The site on this target, a BHLH domain-containing protein from Apioideae, posed a problem of mixed chemistry. Aliphatic side chains lay among acidic and basic ones across a helix, a strand and their adjoining loops, so a partner had to cover nonpolar surface without stranding charges away from water. All structures described here were computed, and each binding outcome came from scoring a modelled interface rather than from measurement.

Target sequence: MKVDEETRGEAYKRSNERLRRKNFADSCSVLQSIVPNLLPKATKERIVSGTIEYIRELEHDISVLEKLKRSISEKLEANSVLFSFGDRGSAVEVRASGGVAFFGIEAEFRRRLVVDIVKVFDKYGVEILAANVAVDEHRRKLVVTVTANVGGGERGKVVIEMIRRDILFV

Starting minibinder, 72 residues: DEERRRAFHRALDRLAEIIERYEERAFRNGGAVLQFQLRMPRDGPLTLRVRIRGDDDDDDDDVYIYRLTPED

Folding the sequences together gives this model.
């Protein structure tokens, strides 16, 4: 609840009918906070149409990243894969092709782990194309995947190694 | 460039606060699956999408999205 207060309207406190209207209003408020360029007082029709356009943009981005992921997967059988283990039971897997690297990170859950990982990529000026974090509550672990634009050639390989090493000590 | 980097780090601090809240929620719910998707456009705000998956196939995912402005 507290997470959404700045991005949506008031919390509801009454009957089932008010709950239904509140849920819709909360959804519209969330959409207005998320979708770029929506006007503060946009009509419901404008909110919906703007959201559809944004979803299509995101779907296009996902499609581009999925095509890249497929291309990387097809080439990883021919490319070297770096696999490392840290002192805290963490594991880092790196697969790279064409100036793009995929980092698979599994580590014990702790505060700020995701932020510290993102800071490693920022330290080397590397653009994160996509990052996904899944929490495994049963094993108390985080699985973090990062697709990053590291650049090709020898510079890219050096940057990958520096990131891999820094991630092991996060 | 230095000011931009500082603003980025403030956005990362805000990101950490949001992630911690969802982690606490997941612990309370006993096995909720959290997925965070981060988008860092070069000229736009950092965006974080949080997806909470239900325990069975019939439950709808809850999705929350945050725009983390680097200006503060």
């Amino acid at each position: 609840m507290k997470v959404d207060e700045e991005t949506r309207g008031e919390a509801y406190k009454r009957s089932n009918e008010r709950l239904r209207r509140k849920n819709f209003a909360d959804s519209c408020s969330v959409l207005q906070s998320i979708v770029p360029n929506l006007l503060p007082k946009a009509t419901k029709e404008r909110i919906v149409s703007g959201t559809i356009e944004y979803i299509r943009e995101l779907e296009h981005d996902i499609s581009v990243l999925e095509k890249l992921k497929r291309s990387i997967s097809e080439k990883l059988e021919a490319n070297s894969v770096l696999f490392s283990f840290g002192d805290r039971g963490s594991a880092v897997e790196v697969r790279a092709s064409g100036g793009v690297a995929f980092f698979g990170i599994e580590a014990e859950f702790r505060r700020r782990l995701v932020v510290d990982i993102v800071k490693v990529f920022d330290k080397y000026g590397v653009e994160i194309l996509a990052a996904n974090v899944a929490v495994d509550e049963h094993r108390r672990k985080l699985v973090v995947t990062v697709t990053a634009n590291v650049g090709g050639g020898e510079r890219g390989k050096v940057v990958i190694e520096m990131i891999r090493r820094d991630i092991l000590f996060v | 460039d230095e000011e931009r980097r500082r603003a980025f780090h403030r956005a990362l601090d805000r990101l950490a606060e949001i992630i911690e809240r969802y982690e606490e929620r997941a612990f309370r719910n006993g096995g909720a699956v959290l997925q965070f998707q981060l988008r860092m456009p070069r000229d736009g705000p950092l965006t974080l999408r949080v997806r909470i998956r239900g325990d069975d196939d019939d439950d709808d995912d809850d999705v929350y999205i945050y725009r983390l402005t680097p200006e503060d």

Each round tested a mutation on the template, meaning the best design up to that point. The first template was the starting design, which could not be placed reliably on the target.

Round 1 tested R67->E, a charge reversal in the binder's third strand, where the arginine had no assignable contacts. The predicted effect was neutral, and R67 was retained. The variant also lacked a dependable binding mode, so the comparison said little about this position.

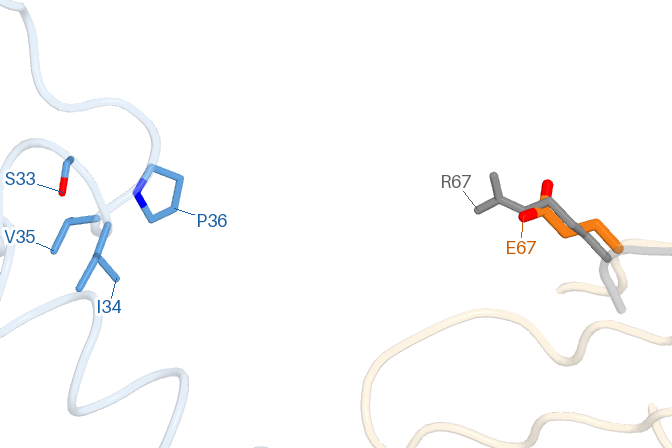
R67->E is shown with target S33, I34, V35 and P36, with the old side chain gray, the new one orange and target residues blue, as in all close-ups. Dashes in these pictures mark polar contacts in a single prediction; some don't hold up in repeat predictions, and the text doesn't count them.

Round 2 introduced M40->L in a binder loop, where the methionine likewise had no established partner. Predicted affinity was far higher, and the variant became the template. The binder now adopted a defined pose, with L40 against target V118 and I128. Leucine, branched and less flexible than methionine, probably fitted well between these aliphatic side chains.

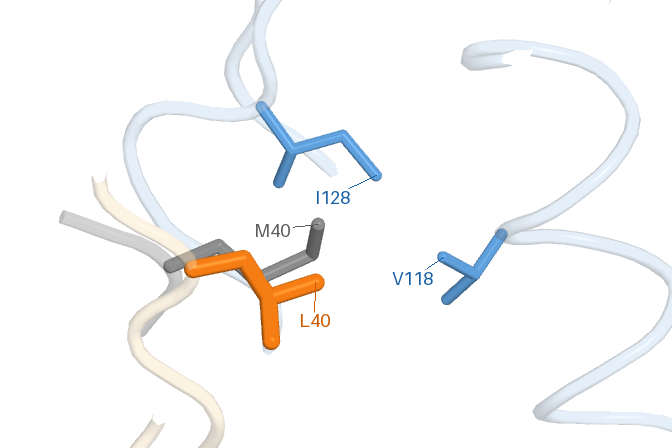
M40->L is shown with target V118 and I128.

In round 3, R42->F replaced a loop arginine that lay against target E127 and hydrogen-bonded to it through the backbone. The variant was far inferior by the score and was discarded. No reliable pose remained. An aromatic ring presumably made a poor substitute for a flexible cation beside a carboxylate.

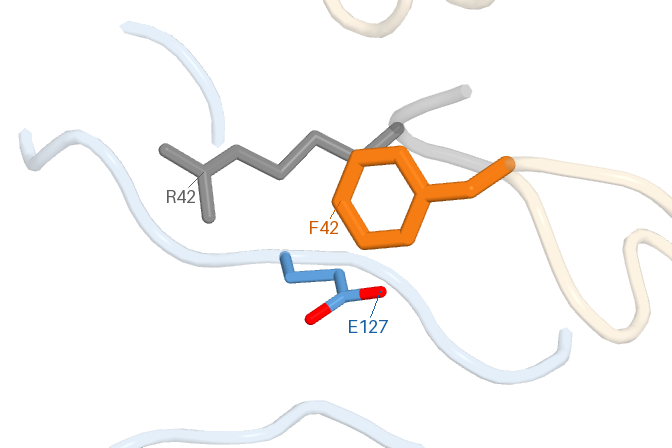
R42->F is shown beside target E127.

Round 4 made H9->Q in the binder's first helix, where the histidine hydrogen-bonded to target D122. The predicted effect was negative, so H9 stayed. Glutamine only grazed D122, the pose shifted, and binder R5 lost its salt bridge to the same aspartate. Although glutamine can form hydrogen bonds, it apparently did not reproduce the geometry of the imidazole.

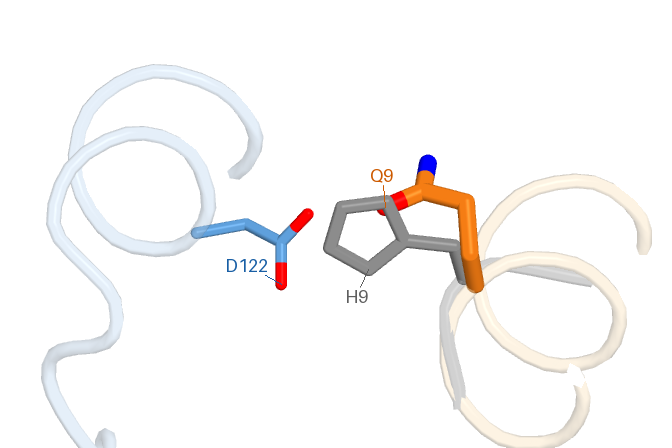
H9->Q is shown with target D122, the old binder superposed on the new pose.

Round 5 examined R39->L in the binder's first strand, at an arginine with no persistent target contact. Predicted affinity was far lower, and the template was unchanged. The variant could not be docked with confidence. Direct contacts did not explain this loss, although an effect on the binder's own sheet was possible.

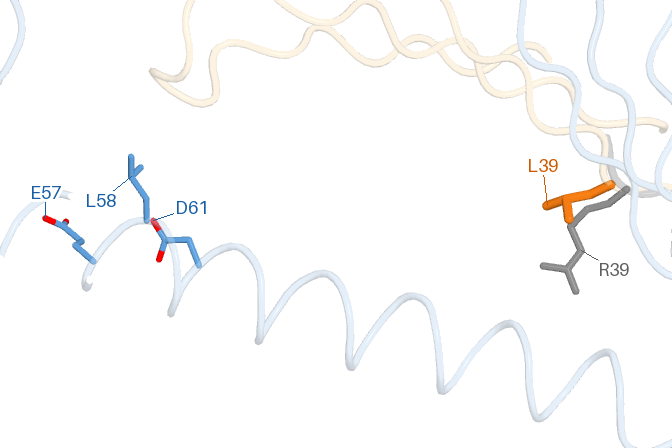
R39->L is shown with target E57, L58 and D61.

In round 6, L40->V shortened the loop residue that rested on target V118 and I128. The variant was inferior by the score and was not kept. Its placement became uncertain. Valine preserved the hydrophobic character but branches closer to the backbone, and may have lacked the reach to span both partners.

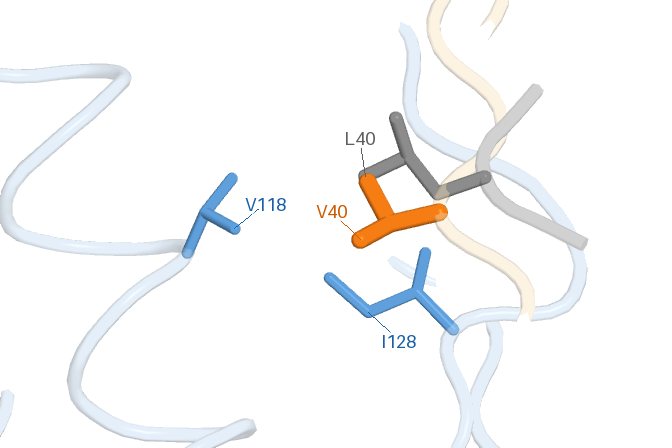
L40->V is shown with target V118 and I128.

Round 7 tested L40->R, exchanging the same contact with target V118 and I128 for a long, charged side chain. The predicted effect was strongly negative, and leucine was retained. No well-defined complex emerged, plausibly because these aliphatic neighbours offered nothing to repay the removal of water from a guanidinium group.

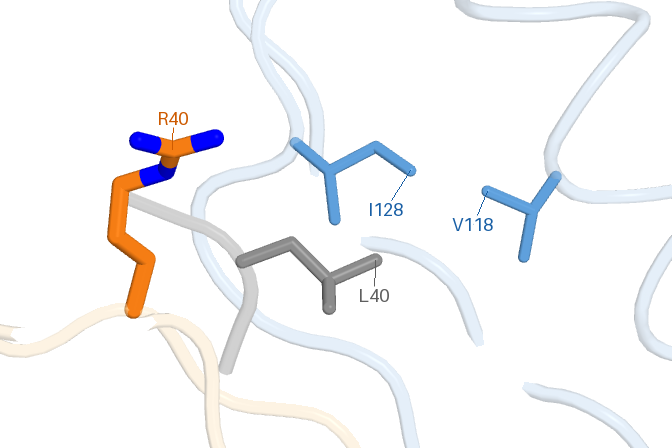
L40->R is shown with target V118 and I128.

Round 8 placed I65->D in the binder's third strand, where the isoleucine made no lasting contact with the target. Predicted affinity was essentially unchanged, and the template kept I65. Aspartate found no steady partner either, consistent with a position outside the interface.

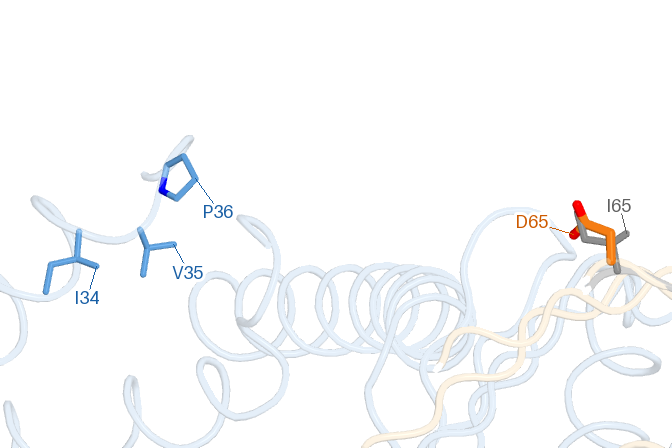
I65->D is shown with target I34, V35 and P36.

Round 9 made F36->E in the binder's first strand. The phenylalanine shared a backbone hydrogen bond with target V133 and packed against V133 and V135. The variant was far inferior by the score and was set aside. It had no trustworthy pose. Glutamate could in principle make the same backbone bond, which suggested that strand pairing also depended on the nonpolar cover provided by the ring.

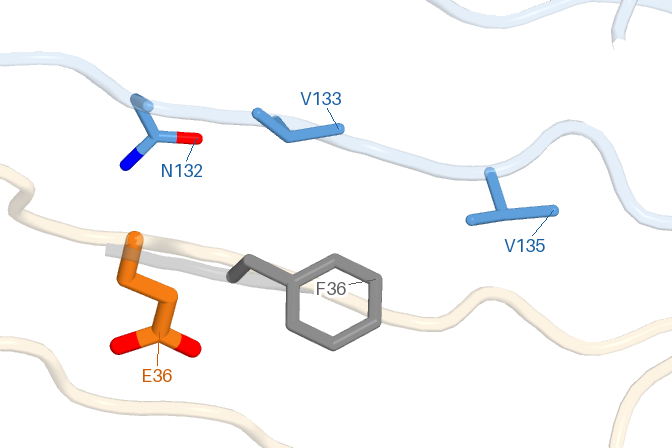
F36->E is shown with target N132, V133 and V135, the variant superposed on the earlier design's pose.

In round 10, L40->A reduced the side chain touching target V118 and I128 to a methyl group. Predicted affinity was lower, and L40 again stayed. Alanine still touched I128 but not V118. In the shifted pose, binder I19 reached target V114, while the hydrogen bond from binder H9 to target D122 and the salt bridge from binder D13 to target K119 disappeared. Leucine's bulk thus seemed to help position the binder's helix as well as its loop.

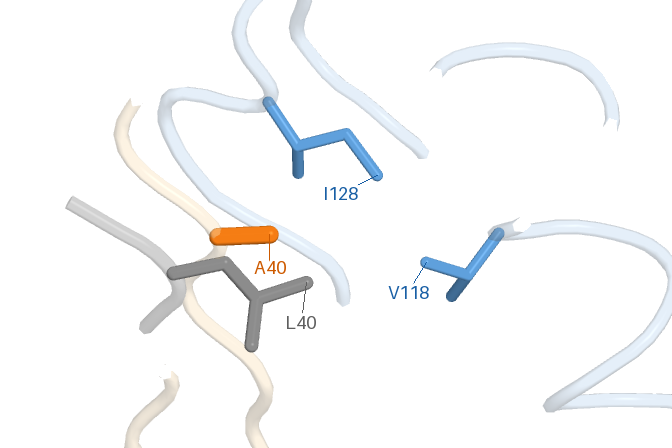
L40->A is shown with target V118 and I128.

Round 11 tested R42->K, conserving the charge of the loop residue that packed against target E127 and formed a backbone hydrogen bond to it. The predicted effect was negative, and arginine was kept. Lysine maintained the packing but not the hydrogen bond. Positive charge alone appeared insufficient, perhaps because arginine's longer reach and planar end better supported the loop geometry.

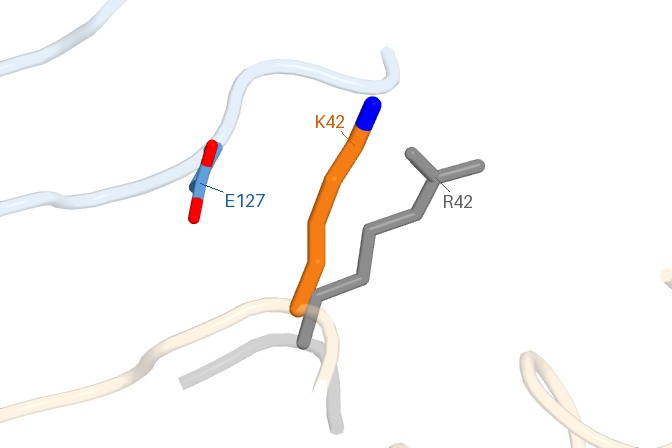
R42->K is shown beside target E127.

Round 12 introduced R5->W near the start of the binder's first helix, where the arginine formed a salt bridge with target D122. Predicted affinity was far lower, and the mutation was dropped. The binder no longer settled into a reliable orientation. Loss of the ion pair, the bulk of the indole, or both could have been responsible.

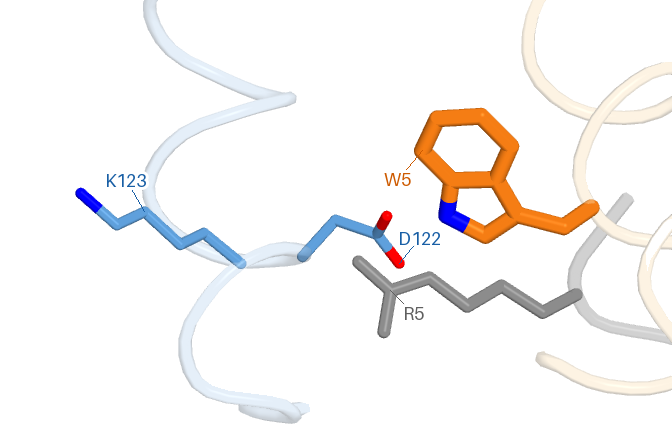
R5->W is shown with target D122 and K123.

In round 13, A16->V enlarged a residue of the same helix that sat against target V115. The variant was far inferior by the score, leaving the template as it was. No contacts could be assigned with confidence. Valine's beta branching is unfavourable in helices and may also have put bulk too near the backbone at this close approach.

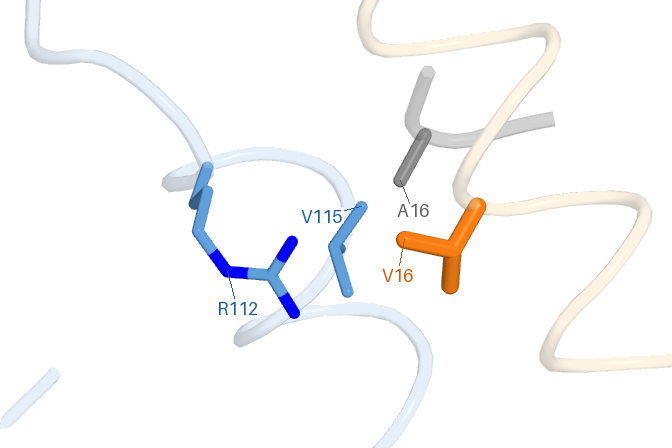
A16->V is shown with target R112 and V115.

Round 14 tried A16->K at the same contact with target V115. The predicted effect was strongly negative, and lysine was not adopted. The binding mode was again unresolved. A likely difficulty was the placement of a positive charge against nonpolar surface, in a region where the target already carried R112 and K119.

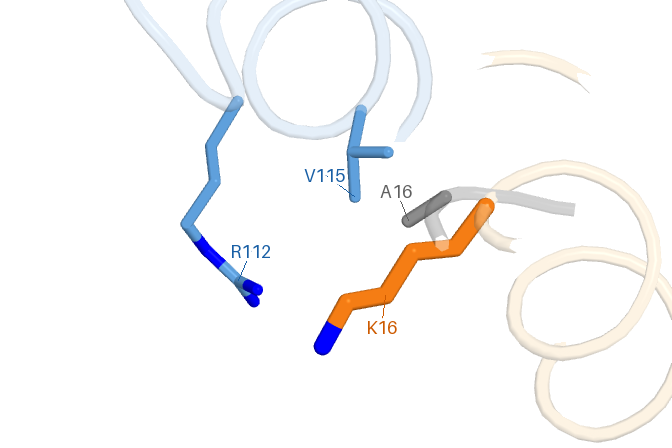
A16->K is shown with target R112 and V115.

Round 15 made E20->D, removing a methylene from a binder helix residue that formed a salt bridge with target R111. Predicted affinity was higher, and the mutation joined L40 in the template. Aspartate kept the bridge, packed against R111 and hydrogen-bonded to the backbone of target R112. Binder L12, A16 and I19 gained contacts with target K119, R112 and V114, respectively, although binder L40 lost its packing on target I128. The shorter acid may have drawn the helix closer while preserving the charge pairing.

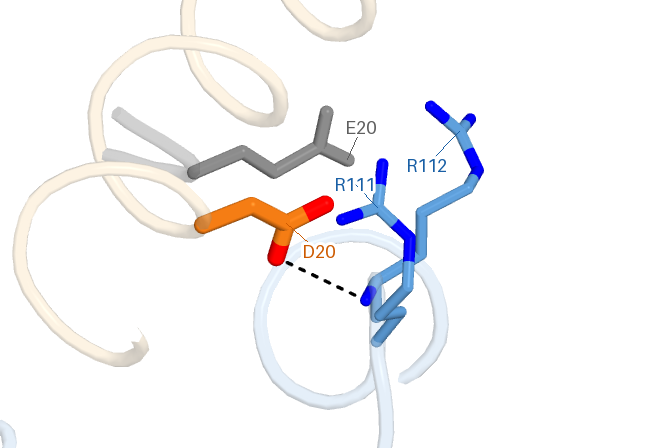
E20->D is shown with target R111 and R112.

In round 16, V33->G removed a binder loop side chain that had no consistent target partner. The variant was superior by the score and became the template. Glycine made only marginal contact with target E137. Binder Q35 gained packing on target A134, whereas binder L12 lost its contact with target K119 and binder G31 its backbone hydrogen bond to E137. These exchanges did not clearly explain the gain, though added backbone freedom may have eased the adjacent strand into place.

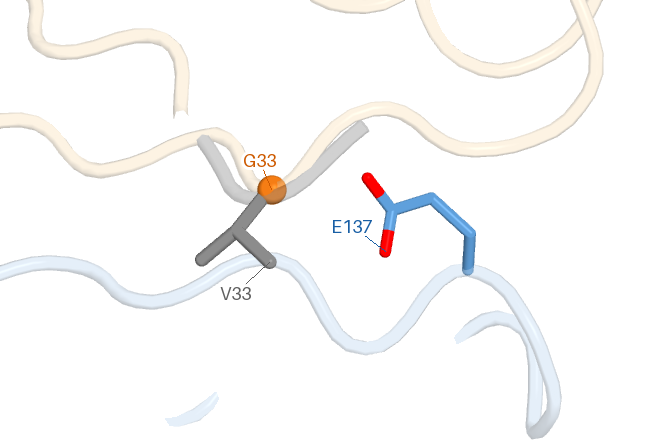
V33->G is shown beside target E137.

Round 17 tested R42->I. In the current template, this loop arginine formed a salt bridge with target D122 and a hydrogen bond to the backbone of target V126. Predicted affinity was far lower, so R42 remained. Isoleucine rested on target E127 with neither polar interaction, and binder Q35 lost its contact with target A134. Together with the phenylalanine and lysine variants, this pointed to a preference for arginine's combination of charge, reach and hydrogen-bond donors.

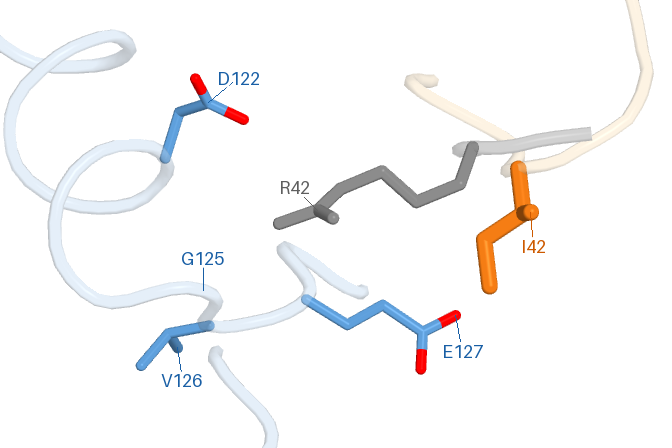
R42->I is shown with target D122, G125, V126 and E127.

Round 18 introduced A16->L at the helical alanine, which by then touched target R112 and V115. The predicted effect was positive, and the mutation was kept. Leucine packed against target V115, V118 and K119 in a shifted pose. Binder I19 gained contact with target V115, and binder D20 a salt bridge with target R112. Binder L12 moved from target V118 to D122, which lost its salt bridge with binder R5 and its contact with binder F8. Being uncharged, unlike lysine, and branched farther out than valine, leucine probably reached more nonpolar surface without straining the helix. Those alternatives had been tested before D20 and G33 were present, however, so the background may also have mattered.

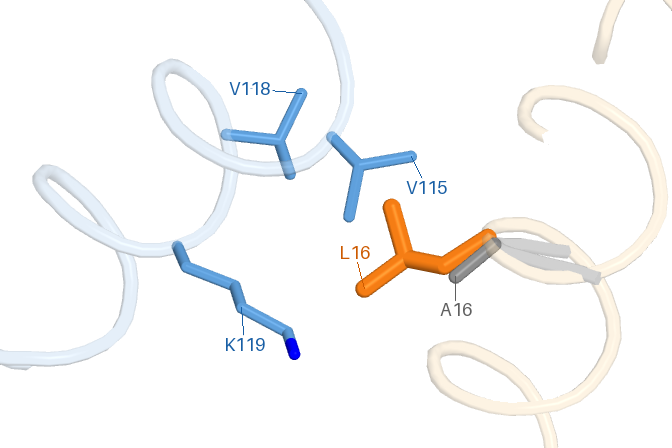
A16->L is shown with target V115, V118 and K119, the old binder superposed on the new pose.

The best design overall was this last template, A16->L/E20->D/V33->G/M40->L. It was far superior to the starting design by the score, and its interface was predicted with confidence.

Final sequence: DEERRRAFHRALDRLLEIIDRYEERAFRNGGAGLQFQLRLPRDGPLTLRVRIRGDDDDDDDDVYIYRLTPED

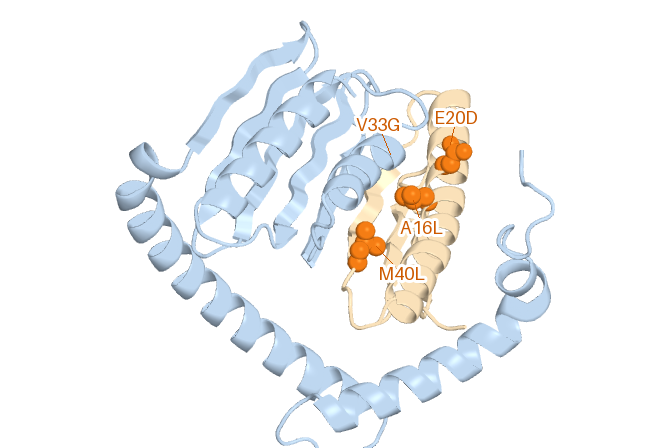
The whole final complex is shown with the target pale blue, the binder pale orange and the side chains that differ from the start as orange spheres.

Overall, the predictions favoured a binder that laid a helix along the target's helix and paired a strand with its strand. On the binder helix, aliphatic L16 and I19 covered the patch formed by target V114, V115 and V118, while H9 hydrogen-bonded to target D122. Acidic side chains suited the basic loop nearby: binder D20, preferred over glutamate, bridged target R111 and R112, and binder E24 also paired with R111. Binder E23 hydrogen-bonded to the target backbone from R112 to V115, and binder A26 and F27 covered target F109. Positions 19, 23, 24, 26 and 27 were never varied, so their roles rested on modelled contacts alone.

Along the strand and the loop following it, binder L34, F36, L38 and L40 formed backbone hydrogen bonds with target V135, V133, A131 and I128, respectively. Here the predictions favoured a large nonpolar side chain at binder position 36, leucine at 40, glycine at 33, and arginine at 42, which finally lay against target G125 and E127. They disfavoured charge at the nonpolar contacts made by positions 16, 36 and 40, valine at 16, shorter side chains at 40, and every tested replacement of R42, even lysine. They also favoured keeping H9 over glutamine, R5 over tryptophan and R39 over leucine, the last showing that a residue without a steady target contact was not necessarily free to change.